A tryptophan, with its broad indole ring, sits among the strands of the site studied here, where greasy and charged side chains mingle beside a helix. The target is the molecular chaperone DnaJ from an unclassified Pseudoxanthomonas, or possibly one domain of it. All structures and binding effects below are predicted by computation, and none is measured.

Target sequence: MRRLALVAMLGLGISAAAFAQDIAESPDSDIGYASPEAALEALRNKPGVTLKEQNDWVVLNDRETLTLWSITTAQHPAHPTAVKRAVLEKDGGVYLDMQVKCGASKAVCDEVVRQFQQLNDGIRKSMGQ

Starting minibinder, 71 residues: MSELEKLLEKLGMEFALREVLKHPKEFRKRFKELAKEAEKTGDIKALVQKFFAYIIYIIFEAMEEEFEEEE

In silico complex, binder last:
Amino acid sequence: MRRLALVAMLGLGISAAAFAQDIAESPDSDIGYASPEAALEALRNKPGVTLKEQNDWVVLNDRETLTLWSITTAQHPAHPTAVKRAVLEKDGGVYLDMQVKCGASKAVCDEVVRQFQQLNDGIRKSMGQ
Amino acid sequence: MSELEKLLEKLGMEFALREVLKHPKEFRKRFKELAKEAEKTGDIKALVQKFFAYIIYIIFEAMEEEFEEEE
Repeated sequence: MRRLALVAMLGLGISAAAFAQDIAESPDSDIGYASPEAALEALRNKPGVTLKEQNDWVVLNDRETLTLWSITTAQHPAHPTAVKRAVLEKDGGVYLDMQVKCGASKAVCDEVVRQFQQLNDGIRKSMGQ
Repeated sequence: MSELEKLLEKLGMEFALREVLKHPKEFRKRFKELAKEAEKTGDIKALVQKFFAYIIYIIFEAMEEEFEEEE
């Protein structure tokens, strides 16, 4: 069983279709918390979540739910913002879902979305998209 | 399928193998948890798909660190 799963990844079946990206681009997207601050507080206290701070972002990795979080510090121009990126299973496929909750101006929020879309696209291309 | 696409697919699998070799106990633990769930539901396809999603997430996490974007 374990070796069959790895062999399937070596086949053409792990092509770009296996890493399809779904993106919700609304500042009021459902991140599962009332605010970026609520998300940070809850995730900071969640067992198994790793946390680091870089460039005025708090980055939290939650392997239990396959979710990568990026949440602004007060020093970031887009504060308060949370970006939730999760690997989900939907309709027989595996997808990257991105939800953004951004309390800054529309222009700043749109730029955050563009930057993360570019990051996600770069990763997808490196995986054979 | 272009030859470039085939090569990039192979590179993605290479990252997966690298992560498995770093943390073999974590991958084995995850597979056992999913297998236990599959025994209850009888759904082997869900087991394979969920394990694949975990592998994709680990590759995504590892490649984001390499791109030096928002860490």

The binder lays its fourth helix across the site, from Q49 near target E89 to F67 near target L119. Each mutant is built on and compared with the incumbent, the best design so far.

## Mutant 1: Y57N

With Y57N, the binder is predicted to hold the target about as tightly. The tyrosine, on the binding helix, lies against target R63, L66, T67 and V87 and hydrogen-bonds to the T67 backbone. Asparagine keeps only L66, but bonds to target N61 as the pose shifts. The new bond may offset the lost ring. The starting design remains the incumbent.

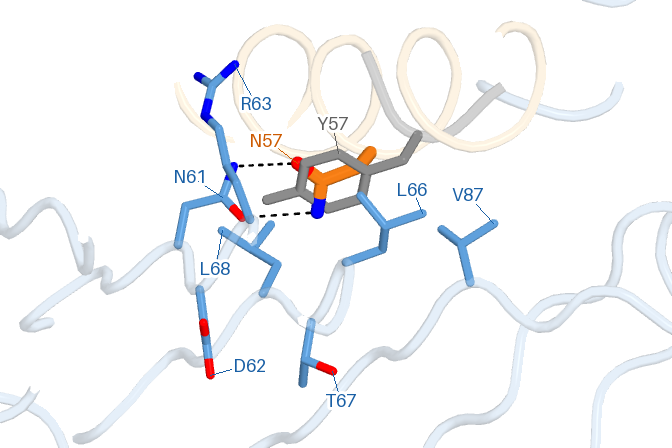
Y57N near target N61, L66 and T67, with the old side chain gray, the new one orange and target residues blue. Dashes in these pictures mark polar contacts in a single prediction; only those that persist from model to model count as bonds in the text.

## Mutant 2: F52Y, Y57M

Should F52Y and Y57M be made, predicted recognition of the target deteriorates. Binder F52 originally touches target I14, A18 and V94, while Y57 supplies a ring and a hydrogen bond. The mutant has no reliable pose, so the loss cannot be traced to particular contacts. Both substitutions are dropped.

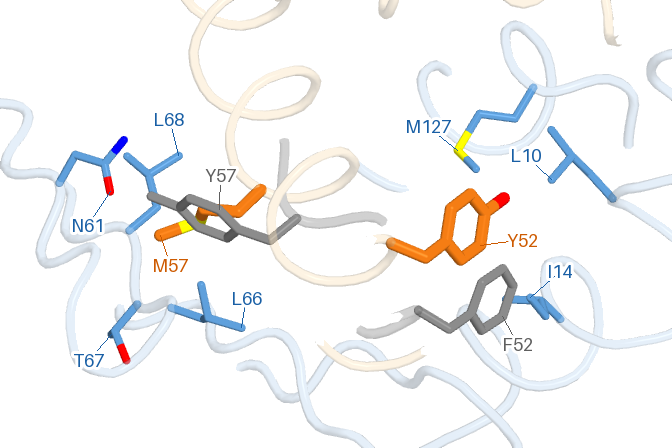
F52Y and Y57M with target I14, N61, L66 and M127.

## Mutant 3: M13F, Q49Y

For the M13F, Q49Y mutant, computed affinity stays roughly level. Binder loop residue 13 goes from grazing target L10 to no stable contact. Tyrosine 49 rests on target E89 and G92 as glutamine does, without the bond to the G92 backbone. The pose shifts, and binder Y57 gains a possibly compensating bond to target N61. The incumbent stands.

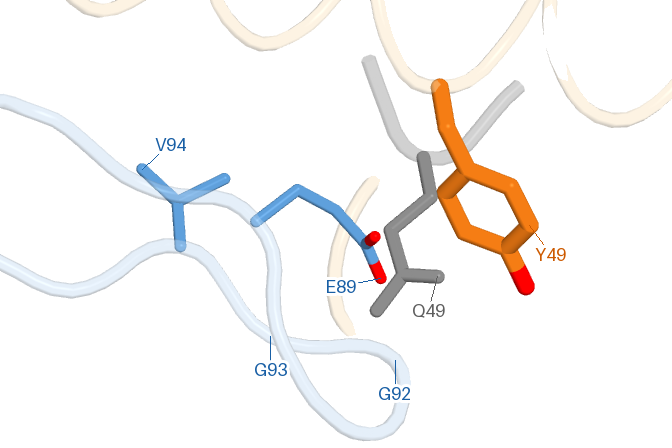
Q49Y beside target E89, G92 and V94.

## Mutant 4: F31L, F52G, E70V

Once F31L, F52G and E70V are made, the modelled grip is about as tight as the incumbent's. Binder position 31, in helix 3, has no lasting target contact, and V70 only brushes target L119. Glycine 52 gives up target I14, A18 and V94, while binder Y57 again finds target N61 in a shifted pose. The ring at 52 seems dispensable here. Nothing is kept.

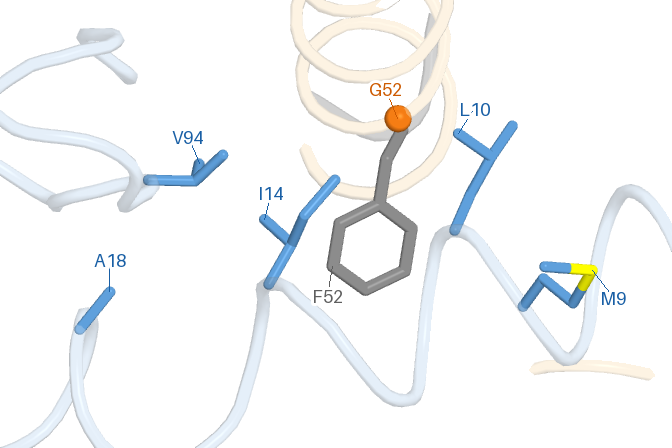
F52G with target I14, A18 and V94.

## Mutant 5: Y57T

Y57T behaves in the model as a compromised binder. The tyrosine's contacts around target L66 and T67 give way to an uncertain pose. Since asparagine is tolerated, smaller size alone is an unlikely cause. Threonine branches close to the backbone and may not reach target N61. It is discarded.

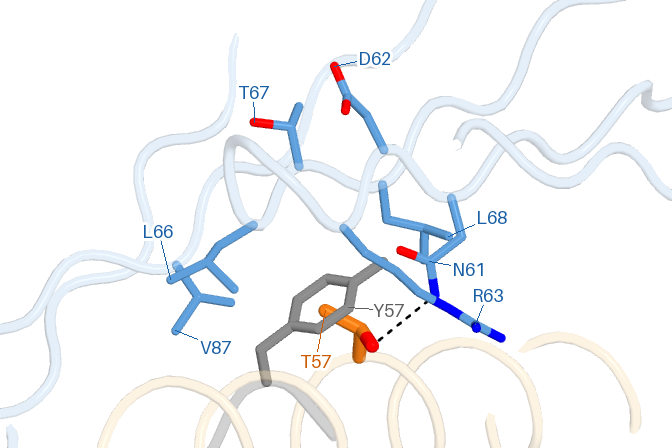
Y57T among target N61, R63, L66 and T67.

## Mutant 6: Y57N, F60V

The Y57N, F60V pair is predicted to be affinity-enhancing. Binder N57 again bonds to target N61. At mid-helix, valine 60 retains the phenylalanine's contacts with target L96 and I123 and adds target L68. The pose shifts, and binder Q49 and K50 form a hydrogen bond and a salt bridge, respectively, with target E89.

Y57N alone is neutral, so F60V makes the difference in this background, perhaps because a compact side chain lets the helix seat better. This mutant becomes the incumbent.

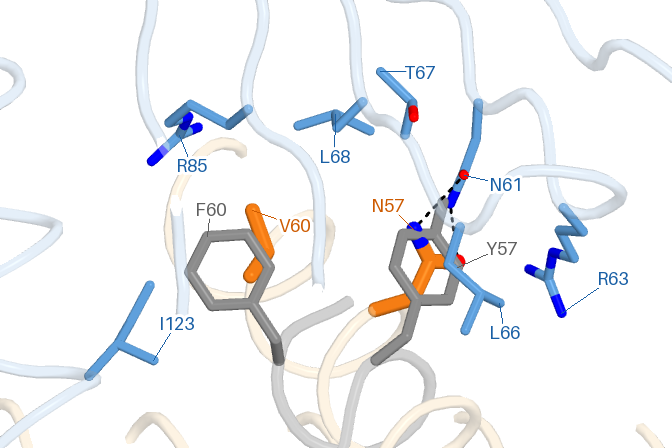
Y57N and F60V with target N61, L66, L68 and I123.

## Mutant 7: E61K, E64M

With E61K and E64M, predicted binding is far weaker. In the incumbent, binder E61 pairs with target K52 and R63 and bonds to N61, while binder E64 pairs with target R85 and bonds to S70. No trustworthy pose emerges for the mutant. Lysine among positive charges is a plausible cause, but the substitutions are not separated. Both are dropped.

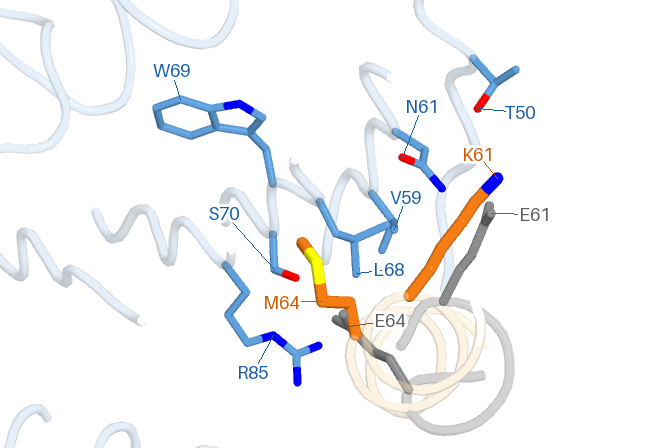
E61K and E64M near target N61, S70 and R85, with the mutant laid onto the earlier pose.

## Mutant 8: E64F

Should E64F be made, recognition is expected to improve. Binder position 64 surrenders its salt bridge to target R85 and its hydrogen bond to S70. The phenyl ring instead nestles against target W57, V59, S70, F116 and L119. Filling this largely hydrophobic pocket between strands and helix appears to be worth more than the polar bonds. E64F is carried forward.

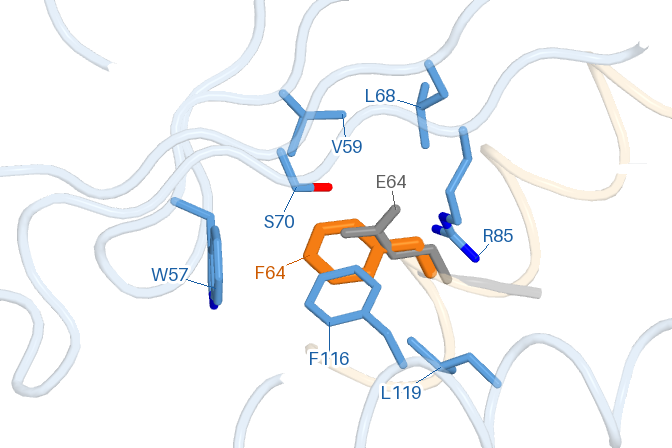
E64F among target W57, V59, F116 and L119, with the old binder laid onto the new pose.

## Mutant 9: K10E, F64L

For the K10E, F64L mutant, predicted affinity falls. Binder position 10, in helix 1, makes no stable target contact either way. Leucine 64 keeps only target V59, and the pose shifts. Leucine is probably too small to span the pocket, though K10E could contribute. The incumbent stands.

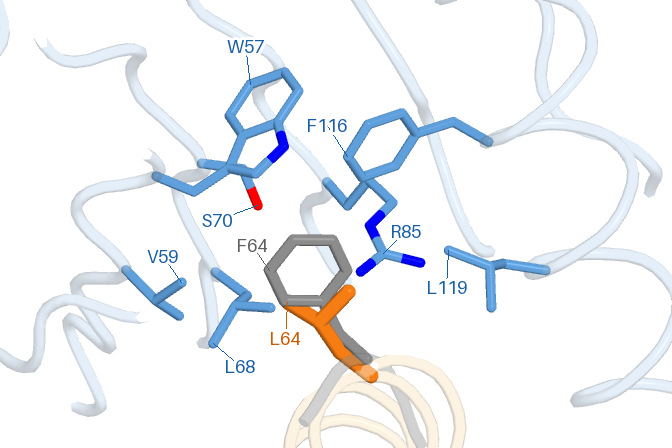
F64L with target W57, V59, F116 and L119.

## Mutant 10: K10E, K50G, F67I

Once K10E, K50G and F67I are made, the binder is expected to grip far more loosely. Its K50 normally pairs with target E89, and its F67 leans on target L119. The mutant cannot be placed reliably. Glycine removes a charge and may loosen the helix, but the blame cannot be apportioned. None is kept.

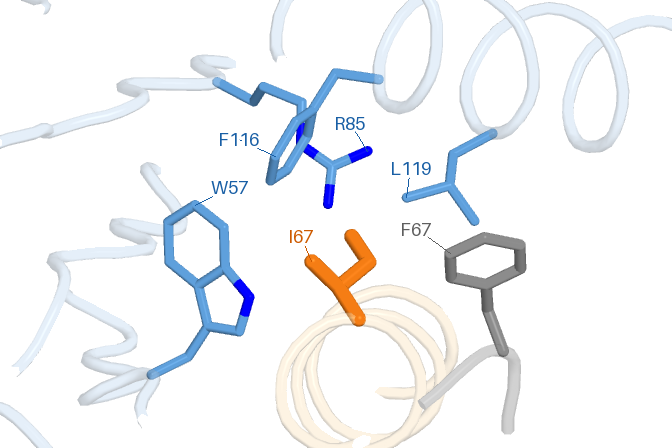
F67I near target F116 and L119, with the mutant laid onto the earlier pose.

## Mutant 11: I59Y

I59Y behaves computationally as an improved binder. Isoleucine only skims target I123. Tyrosine lies against I123 and S126 on the target helix and hydrogen-bonds to S126, so its ring and hydroxyl seem to suit this partly polar surface. In the shifted pose, binder F15 reaches target M127, while binder E61 loses target K52. I59Y joins the incumbent.

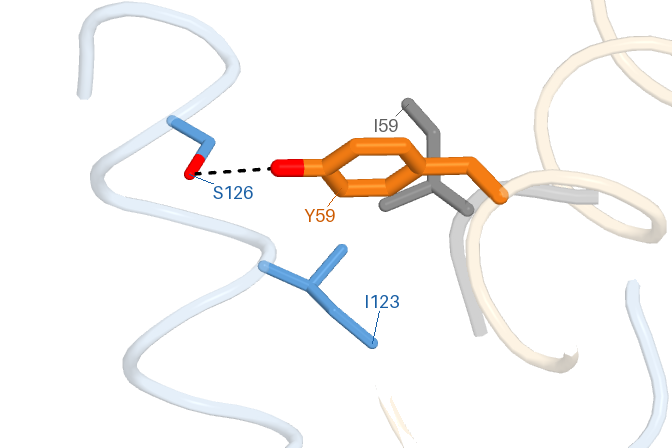
I59Y against target I123 and S126.

## Mutant 12: F15A, V60H, E61F

The F15A, V60H, E61F combination is predicted to be strongly affinity-lowering. It removes the binder loop's ring from target M127, puts a larger polar group where valine meets target L68, L96 and I123, and deletes the carboxylate serving target N61 and R63. With no dependable pose, any of these could be responsible. All are discarded.

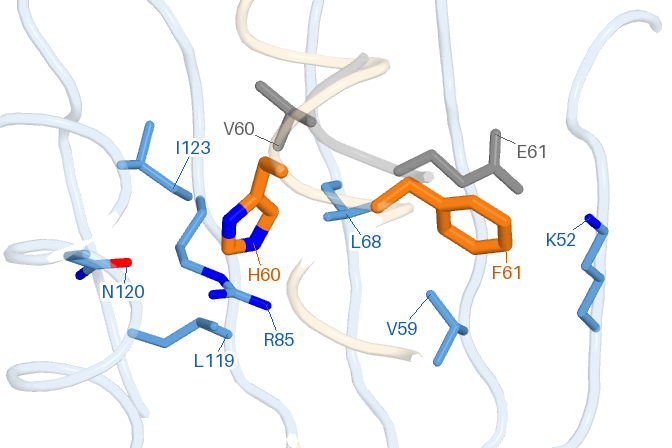
V60H and E61F with target K52, L68, R85 and I123.

## Mutant 13: M63N, E68L

With M63N and E68L, the binder appears in the model to bind more tightly. Binder position 63 touches target I123 before and after. Near the helix end, leucine 68 keeps the glutamate's contacts with target Q54 and W57 and its backbone bond to N55, but loses the side-chain bond to N55. A nonpolar neighbor may suit the tryptophan better, though neither substitution is tested alone. Both are carried forward.

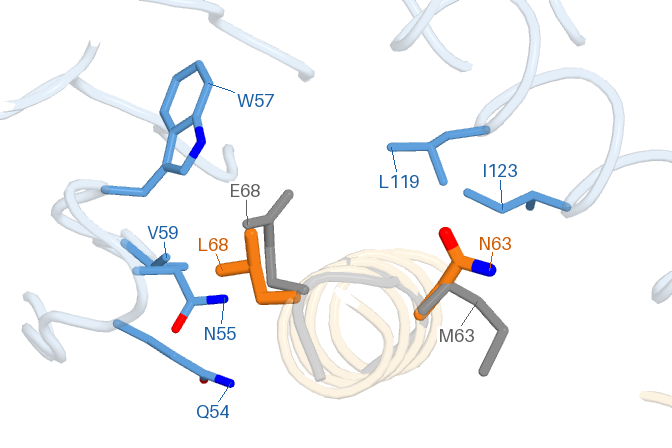
M63N and E68L with target Q54, N55, W57 and I123.

## Mutant 14: I58V

Should I58V be made, predicted recognition continues essentially unaltered. Binder I58 rests on target R63, which the shorter valine hardly reaches. That contact seems to contribute little. The incumbent keeps isoleucine.

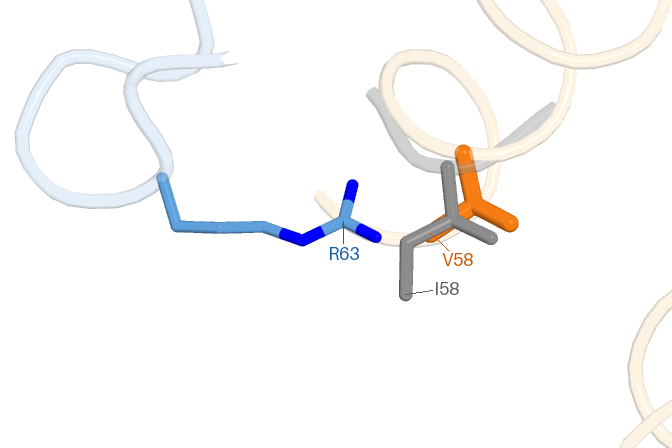
I58V beside target R63.

## Mutant 15: Y59Q, E61D, E71D

For the Y59Q, E61D, E71D mutant, computed affinity falls. Glutamine 59 only grazes target I123 and S126, without the hydrogen bond. Aspartate 61 keeps target N61 but swaps its salt bridge from target R63 to K52. The binder's last residue brushes target N55 either way, and binder F15 loses target S126 and M127. Weaker packing on the target helix may explain the decline, although nothing is isolated. The incumbent stands.

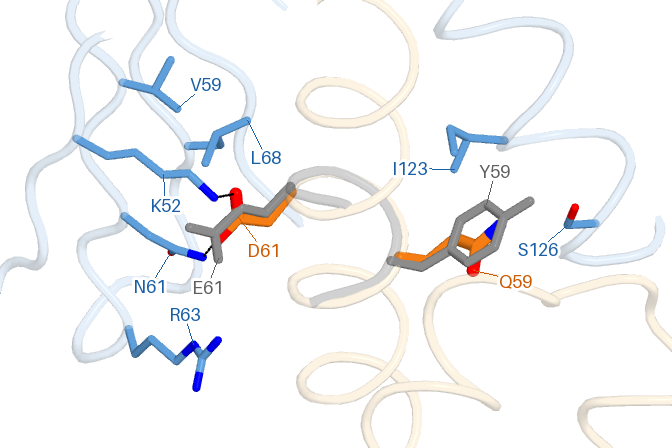
Y59Q and E61D with target K52, N61, R63, I123 and S126.

## Mutant 16: K6E, H23N, F27V

Once K6E, H23N and F27V are made, the predicted grip is tighter than the incumbent's. These binder positions, in helix 1, a loop and helix 3, have no persistent target contact before or after. Binder Y54 takes over from I58 against target R63, but the contacts do not really explain the gain. All three are kept.

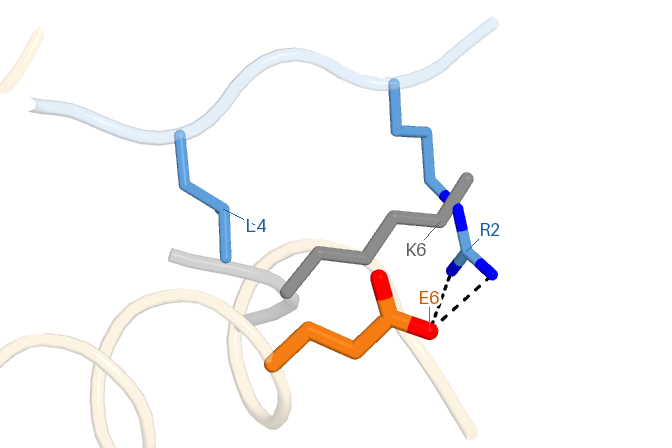
K6E with target R2 and L4, the old binder laid onto the new pose.

## Mutant 17: I44V, N63E

The I44V, N63E mutant behaves in the model as the incumbent's equivalent. Valine 44, early in the binding helix, just reaches target I14. Glutamate 63 keeps target I123, adds L119 and forms a salt bridge with R85. The cost of stripping water from the charges may cancel their attraction. Neither is adopted.

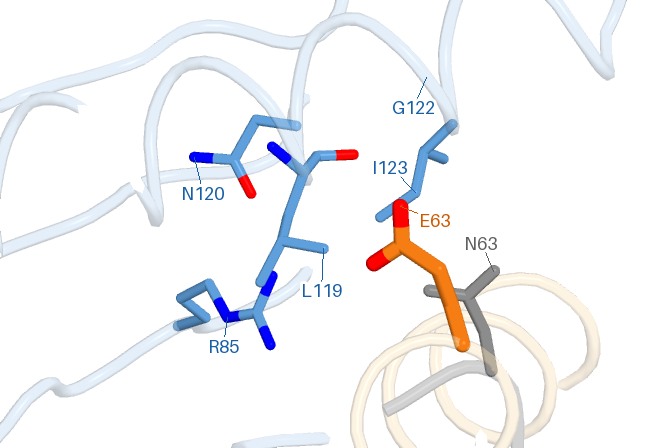
N63E with target R85, L119 and I123.

## Mutant 18: F52Y, I58V

The F52Y, I58V pair is predicted to be affinity-preserving. Tyrosine 52 keeps target V94 but loses M127, and position 58 skims target R63 either way. Elsewhere, binder E26 pairs with R63. This tolerance points toward Y57M as the trouble in mutant 2, although the background differs. The incumbent stands.

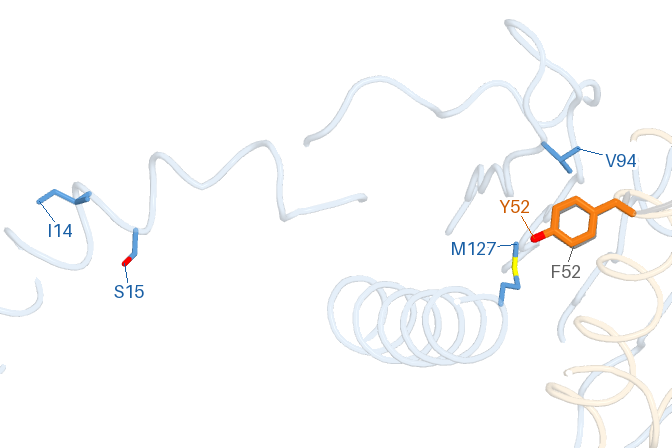
F52Y with target I14, V94 and M127.

## Mutant 19: E6Y, I58Q

With E6Y and I58Q, the binder is predicted to bind far less tightly. Binder position 6 still lacks stable target contact, and glutamine 58 grazes target N61 instead of R63. As the pose shifts, binder Y54 and N57 both lose target R63, while binder E61 regains target K52. Disturbance around R63 may matter, but neither substitution can be singled out. Both are dropped.

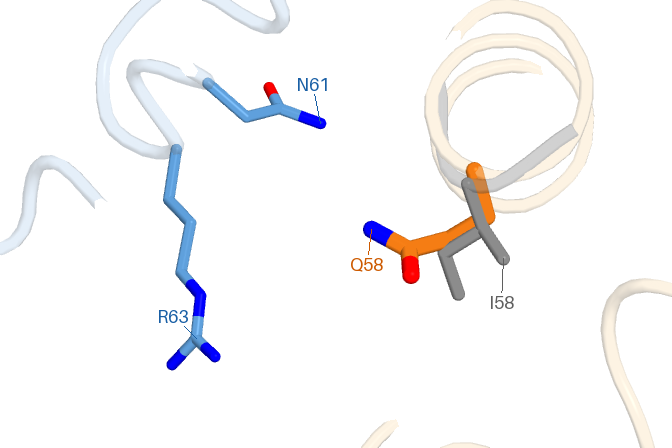
I58Q near target N61 and R63.

## The final design

The best design is mutant 16: MSELEELLEKLGMEFALREVLKNPKEVRKRFKELAKEAEKTGDIKALVQKFFAYIINIYVEANFEEFLEEE

It carries K6E, H23N, F27V, Y57N, I59Y, F60V, M63N, E64F and E68L. Its modelled interface is confident, and its predicted binding is far better than the starting design's.

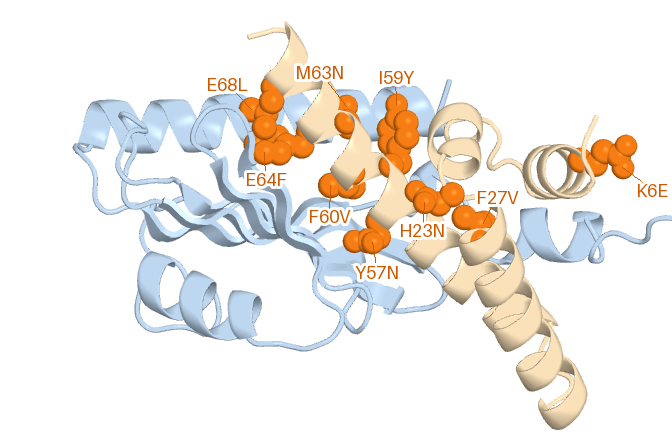
The final complex, with the target pale blue, the binder pale orange and side chains that differ from the start as orange spheres.

## What this target wants

The predictions favor a helix with well-fitted hydrophobic side chains. The clearest preferences are phenylalanine at binder 64, in the pocket of target W57, V59, F116 and L119; tyrosine at 59, against target I123 and S126; and compact valine at 60, among target L68, L96 and I123, tested together with N57. Binder I56, F67 and L68 extend the nonpolar face, though their separate contributions are unknown.

Polar contacts flank this packing. The favored design keeps binder N57 and E61 at target N61 and R63, and binder Q49 and K50 at target E89. Binder 52 tolerates varied side chains, 58 accepts isoleucine or valine, and an extra salt bridge to target R85 brings no evident predicted gain.

The predictions disfavor threonine at binder 57. Less certainly, because these come with other substitutions, they argue against methionine at 57, leucine at 64, glutamine at 58 or 59, histidine at 60, and removing the charge at 50 or 61.